Student: The target is a bacterial HU family DNA-binding protein.

Target sequence: MTKAEFVTELAKKVNSTKKDAEKFLEAFVDIVSATAKKGDAIRLPKFGTFKVITRKERTARNPRTGKTIKVPKKKVLRFAPSSELRSL

Starting minibinder: SKEKLVKIAQKAGKKVWKLLNKKLDDDSEEVEEKVKKIAKSAAKAFAKMGFPDFFAAFMKGIAEANEEAEEEEEEEE

A model of the two together, with the target as the first chain:
């Protein structure tokens, strides 16, 4: 274990509390959601990119009734992971 | 165990991914309550793993949830 690794492990234990988990998740959801609603991408170096994609309005057949229905255009969130994330 | 903490963090990521997609359409206080519930279930992992390790596992959970959703979405012609 290197000196840097030792210091990093100590910092993790001192700086992370159960209360901080709520603050992190609230901030994460708020930031990602607000940016996604604007249609902007969120680039997270080393982790990946959040993108908003608009699924096109399309026609589908209801298999139960046989009737044609319209599936409306919808914004959906996508996440494209970086190769670095897989090695973490 | 370390593996259990990683799985908890990944599960939190999957739940948040679903919540983020719901929030695009629905801006209710229900979302806020769900965030608190997720935080409660993940709090021990967050505290024990530390932020860098938790965040990496959390983001892997989001990536997995996204991949599962893409597999479920098949275009019909």
């Amino acid at each position: 274990m290197t000196k840097a690794e030792f210091v990093t492990e100590l910092a993790k234990k001192v700086n992370s509390t159960k209360k901080d988990a709520e603050k992190f998740l609230e901030a994460f959801v708020d930031i990602v959601s607000a940016t996604a609603k604007k249609g902007d991408a969120i680039r997270l170096p080393k982790f990946g990119t959040f993108k908003v994609i608009t699924r096109k309005e399309r026609t589908a057949r209801n298999p139960r009734t046989g009737k044609t229905i319209k599936v409306p255009k919808k914004k959906v969130l996508r996440f494209a992971p970086s190769s670095e994330l897989r090695s973490l | 165990s370390k593996e259990k903490l990683v799985k908890i963090a990944q599960k939190a990521g999957k739940k948040v991914w679903k919540l983020l997609n719901k929030k695009l359409d629905d801006d209710s206080e229900e979302v806020e309550e769900k965030v608190k519930k997720i935080a409660k279930s993940a709090a021990k992992a967050f505290a024990k793993m530390g932020f860098p390790d938790f965040f990496a596992a959390f983001m892997k959970g989001i990536a997995e949830a996204n991949e599962e959703a893409e597999e479920e979405e098949e275009e019909e012609e």

All structures and effects of sequence changes here are computed predictions, not measurements.

The first mutant carries F58M in the binder's third helix, where F58 touches target F24, L25 and F28. What happens?

Tutor: Predicted binding is about unchanged, so the starting design remains the parent, the best so far. M58 keeps target F24 and F28 but loses L25. A flexible hydrophobic chain can apparently substitute for the ring.

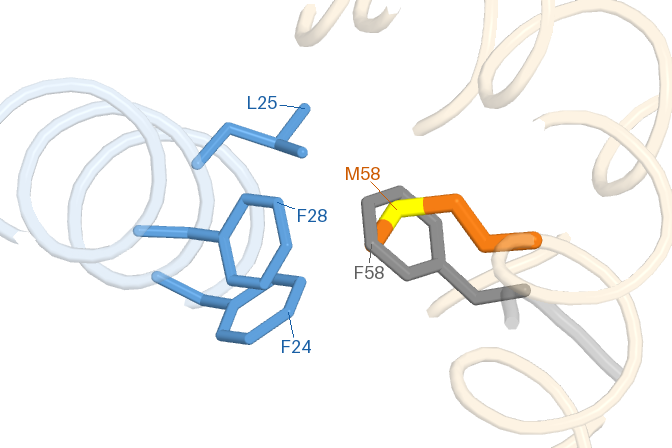
F58M beside target F24, L25 and F28, with the old side chain gray, the new one orange and target residues blue. Each close-up shows one of several predicted models, with close polar atoms joined by dashes; some don't hold up in repeat predictions, and the text doesn't count them.

Student: What about F58N, facing those same three target residues?

Tutor: It underperforms in silico and is dropped. N58 only grazes target L25. Since methionine is tolerated, this patch probably needs hydrophobic bulk that a short, polar amide cannot supply.

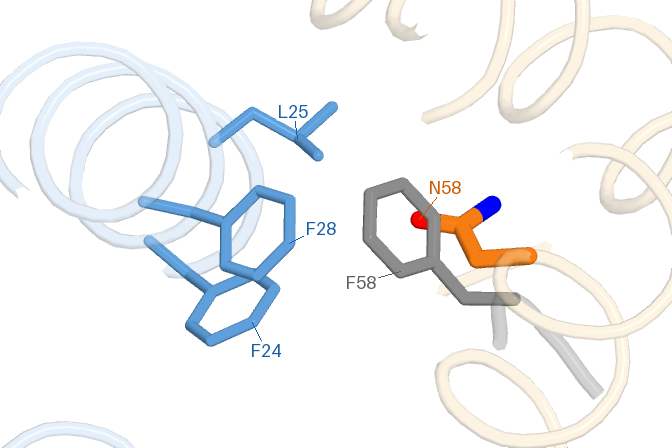
F58N beside target F24, L25 and F28.

Student: Next come V16A, N21G and A39V. Binder V16 touches target F28, N21 hydrogen-bonds to the target's L77 backbone, and A39 meets target E22.

Tutor: The mutant matches the parent in silico and is not kept. A16 and G21 make little contact, while V39 adds target A21. Gains may offset losses, or these contacts may matter little.

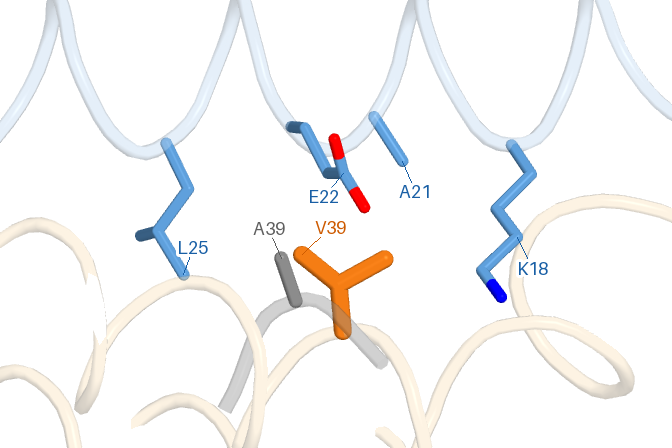
A39V near target K18, A21, E22 and L25.

Student: And L24M, A47V and I62E? Binder L24 rests against target A36, V76 and L77, A47 against target T17, and I62 against target F28, F50 and F79.

Tutor: Predicted binding hardly moves, so the parent stays. M24 trades target V76 and L77 for V52, V47 adds target K18, and E62 retains only target F50. The contacts don't explain why a charge is tolerated beside those aromatic rings.

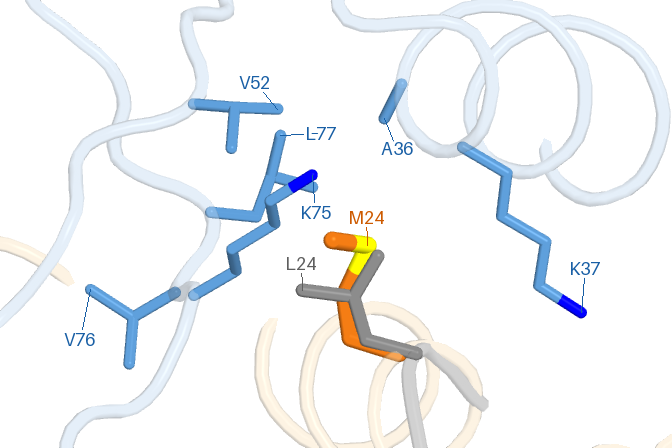
L24M near target A36, V52, V76 and L77.

Student: What does A39I do alone? That alanine, in the binder's second helix, touches only target E22.

Tutor: It outperforms in silico and becomes the parent. I39 spans target E22, L25 and E26, and binder A43 now meets target A21 and E22. Isoleucine probably fills space along this target helix that alanine leaves empty.

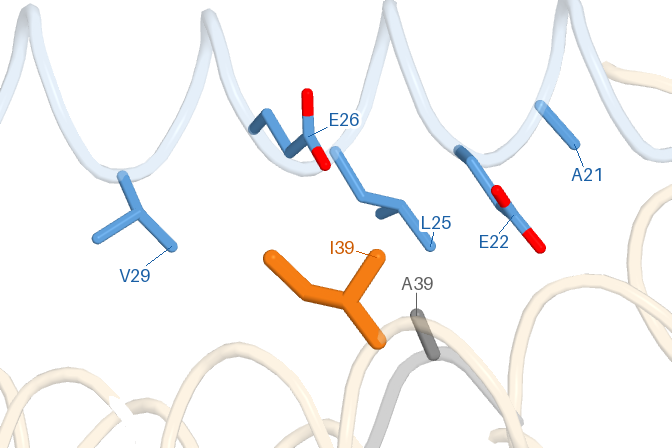
A39I beside target E22, L25 and E26.

Student: Now take N21W, K60R and E73L. Binder N21 bonds to the target's L77 backbone, K60 contacts target L85 and L88, and E73 forms salt bridges with target R55 and R78.

Tutor: Together they are predicted to weaken binding and are discarded. W21 and R60 preserve the old contacts, with W21 adding target V76, but L73 scarcely reaches either arginine. The lost salt bridges are a plausible cause, though no replacement is isolated.

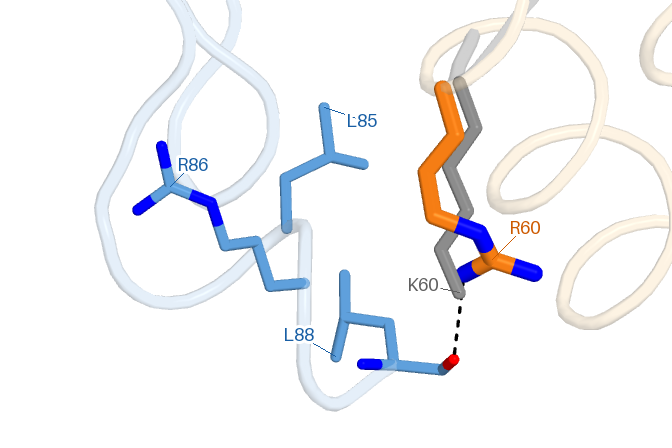
K60R beside target L85, R86 and L88.

Student: How about K23Q, G50N and M59A? Binder K23 touches target V29, loop residue G50 has no stable partner, and M59 sits among target F28, F47, F50, F79 and L85.

Tutor: This mutant underperforms by a wide margin in silico, so the parent stands. Q23 hydrogen-bonds to target S33 and N50 stays free, while A59 keeps only target F47 and L85. An emptied aromatic pocket seems the likeliest cause, although the other replacements may contribute.

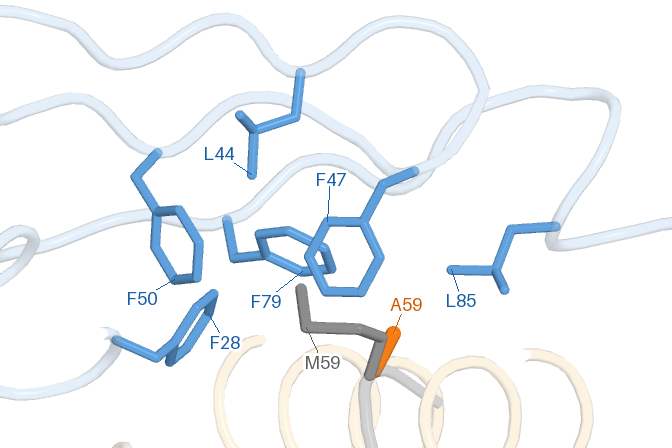
M59A among target F28, F47, F50, F79 and L85.

Student: What of A43R, F46M and A63E? Binder A43 meets target A21 and E22, F46 meets target A21, F24 and L25, and A63 meets target F79 and P81.

Tutor: They are predicted to weaken binding greatly and are not kept. The binder has no reliable placement, so new contacts cannot be read. Perhaps long, charged side chains do not fit where the alanines sit.

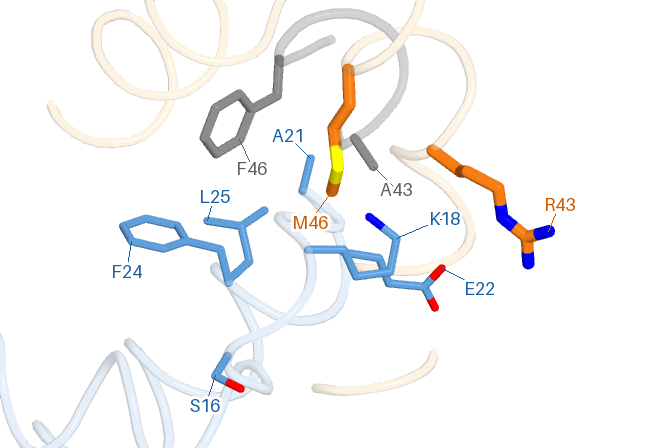
F46M and A43R near target A21, E22, F24 and L25.

Student: And F46L alone, replacing the ring that lies against target A21, F24 and L25?

Tutor: It comes out level in silico, leaving the parent in place. L46 holds target A21 and L25 but lets go of F24, suggesting that a smaller hydrophobic side chain suffices here.

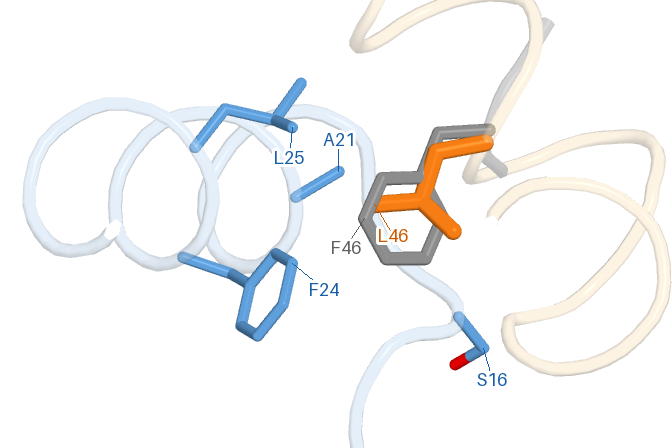
F46L beside target A21, F24 and L25.

Student: Consider K15E, W17M and E77Q. Binder K15 and E77 have no lasting target contact, and W17, in the first helix, only brushes target F50, L77, R78 and F79.

Tutor: The combination is predicted to strengthen binding, and all three join A39I in the parent. M17 settles against target L77 and R78, and binder D25 gains a salt bridge to target K74. Methionine may fit this strand better than a rigid indole, but the charge changes could also matter.

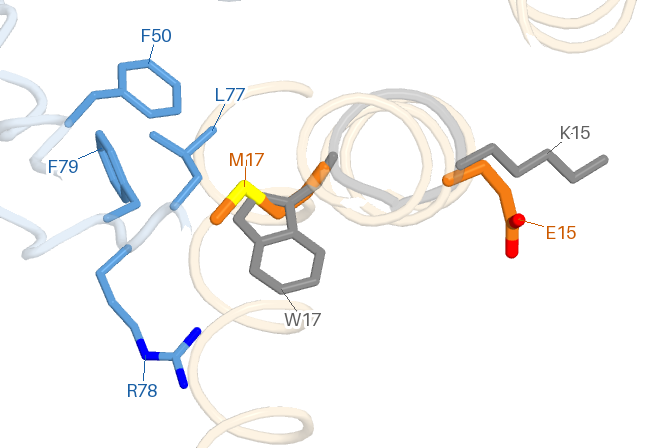
W17M and K15E with target F50, L77, R78 and F79.

Student: What does A47V do by itself? In this parent, A47 just skims target N15 through K18, and A21.

Tutor: Predicted binding stays about the same, and so the parent is retained. V47 reaches target T17 and K18, while binder A43 loses target A21. Extra bulk at this edge seems to add little.

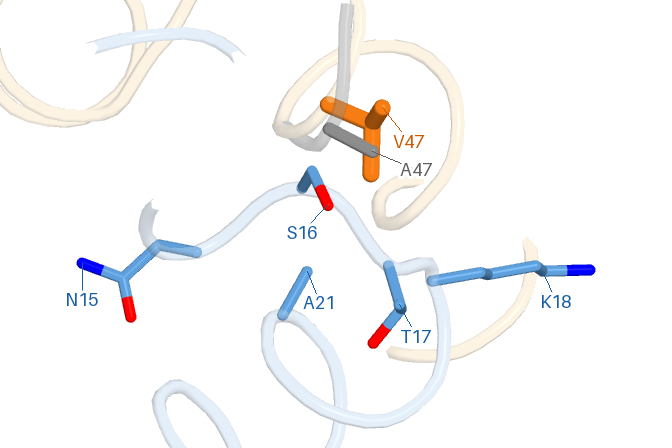
A47V near target T17, K18 and A21.

Student: Next are M17R, K60E and N66S. Binder M17 touches target L77 and R78, K60 contacts target L85, R86 and L88, and N66 lies along target R78 and F79, bonding to the latter's backbone.

Tutor: In silico the mutant underperforms heavily and is dropped. R17 and S66 make backbone hydrogen bonds to target L77 and F79 but lose the packing, and E60 hardly reaches target L85. Lost packing may be responsible, perhaps with repulsion between R17 and target R78.

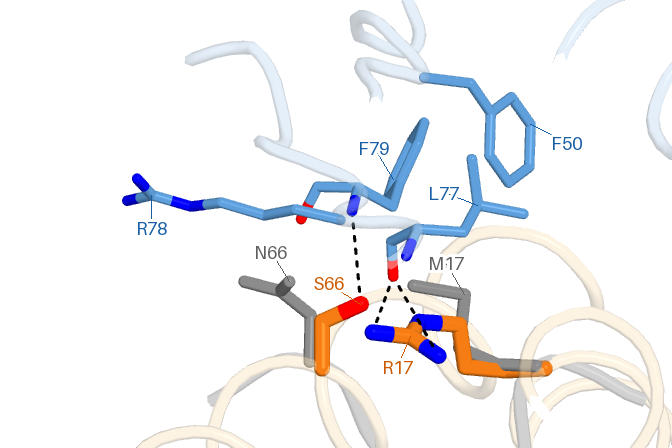
M17R and N66S beside target L77, R78 and F79.

Student: What about A47V, N66D and E76N? Binder A47 skims the region around target T17, N66 holds target R78 and F79, and E76 has no regular partner.

Tutor: There is no clear change in predicted binding, so none is kept. V47 touches target T17 and N76 remains free. D66 preserves its contacts and adds a salt bridge to target R78, possibly offset by the bridge lost between binder D25 and target K74.

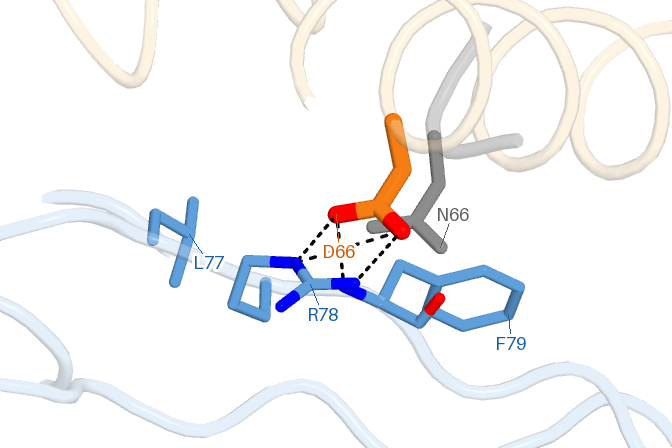
N66D beside target L77, R78 and F79.

Student: And N21W, A47R and A69I? Binder N21 bonds to the target's L77 backbone, while A47 is loosely near target K18 and A69 near target R78.

Tutor: These are predicted to weaken binding, and the parent stays. W21 contacts target K74, V76 and L77 without the hydrogen bond, R47 meets target K18, and I69 gains nothing. The missing bond or the neighboring positive charges could be responsible.

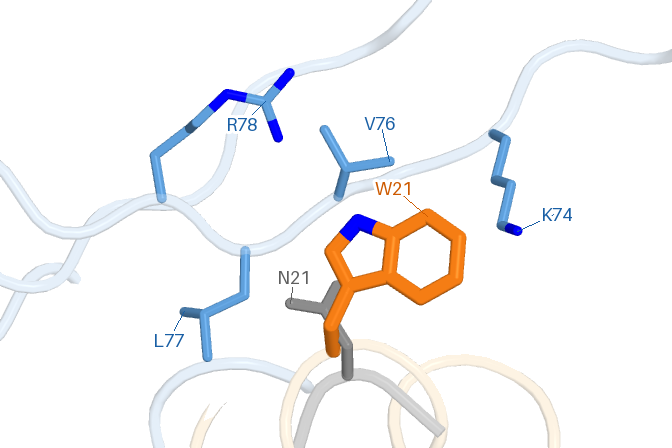
N21W near target K74, V76 and L77.

Student: How does K23R fare? The binder's lysine only lightly touches target V29, S33 and K37.

Tutor: It ties with the parent in silico and is not adopted. R23 contacts target V29 and K37 and forms a salt bridge with target D30, but binder D25 loses its bridge to target K74. That may be an even trade.

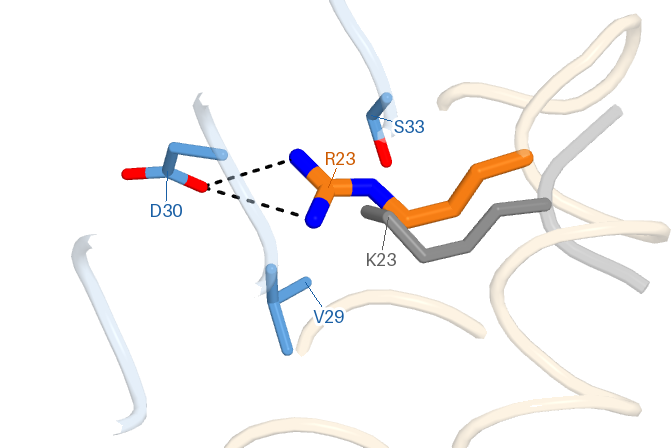
K23R beside target V29, D30 and S33.

Student: Take L24F, I39V and A43V. Binder L24 touches target A36, K37, V76 and L77, I39 touches target E22, L25 and E26, and A43 touches target K18, A21 and E22.

Tutor: The mutant underperforms in silico and is set aside. F24 swaps target V76 and L77 for V52 and K75, and binder E70 loses its salt bridge to target R78. Both valines keep the same partners, though they may fit less snugly. Any of the three could contribute.

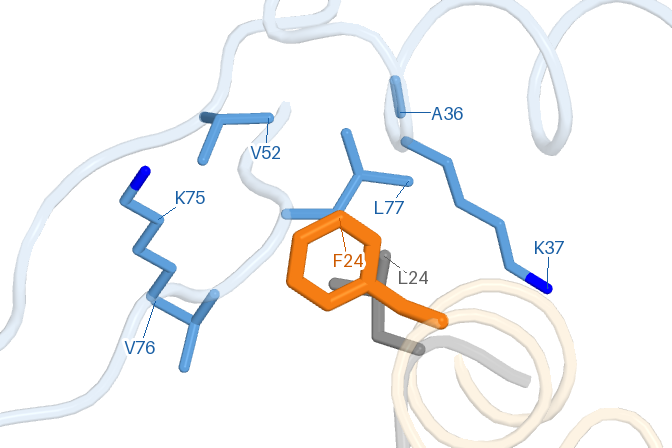
L24F near target A36, V52, K75, V76 and L77.

Student: What happens with N21Y, K23Q and F46L? Binder N21 bonds to target L77, K23 grazes the helix around target S33, and F46 covers target N15, A21, F24 and L25.

Tutor: Binding is predicted to weaken sharply, so the parent holds. Y21 exchanges target L77 for V76 and a hydrogen bond to R78, Q23 is unengaged, and L46 keeps target A21 and L25. Binder M59 and I62 both lose target F28. Since F46L alone is neutral in an earlier parent, the other replacements or the combination may disturb the core.

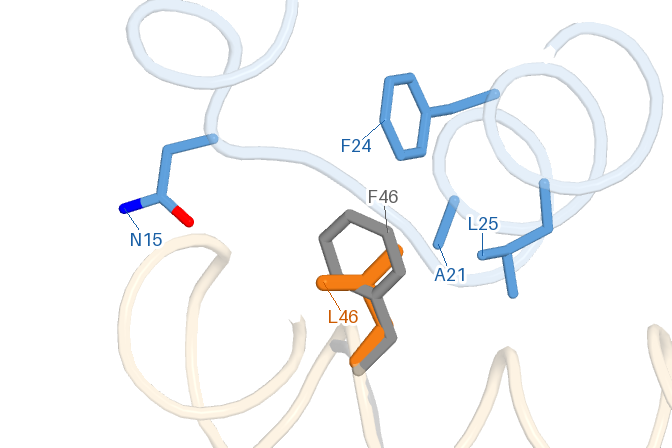
F46L near target N15, A21, F24 and L25.

Student: And K40Q, where the binder's lysine makes only glancing contact with target K18 and E22?

Tutor: Predicted binding is essentially unchanged, and the parent is kept. Q40 is just as loosely engaged with those residues, so the charge here probably matters little.

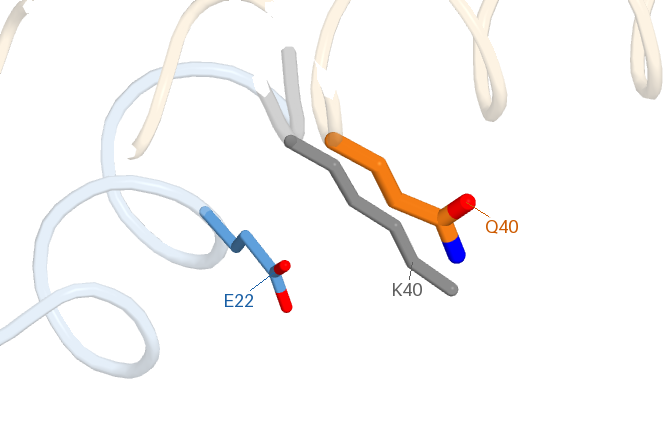
K40Q near target E22.

Student: Which design is best overall?

Tutor: The one carrying K15E, W17M, A39I and E77Q. It far outperforms the start in silico, with a confidently predicted interface.

Final sequence: SKEKLVKIAQKAGKEVMKLLNKKLDDDSEEVEEKVKKIIKSAAKAFAKMGFPDFFAAFMKGIAEANEEAEEEEEEEQ

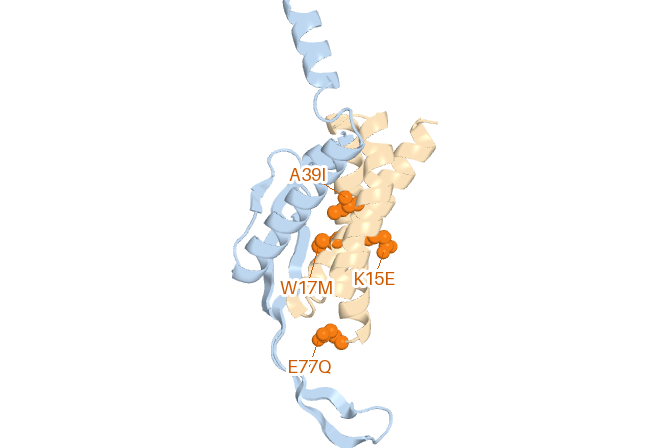
The final complex, with the target pale blue, the binder pale orange and side chains that differ from the start as orange spheres.

Student: What does this target want from a binder?

Tutor: The predictions favor a hydrophobic center, with binder F55, F58 and M59 covering the patch formed by target F24, L25, F28, F47, F50 and F79. Methionine also serves at binder position 58, and leucine can at 46. Isoleucine at 39, reaching target L25, is the one gain traced to a single replacement, while methionine at 17 is favored as part of a group.

Around that center, the favored design uses binder N21 and N66 to hydrogen-bond to the target strand's backbone, K60 to reach the target's C-terminus, and E70 and E73 to pair with target arginines. Additional salt bridges bring no clear predicted gain.

The predictions argue against a short polar residue at binder position 58. Less certainly, because the replacements come in groups, they also disfavor shrinking M59, putting large aromatics at 21 or 24, adding charged bulk at 17, 43 or 63, and removing or reversing the charges at 60 and 73.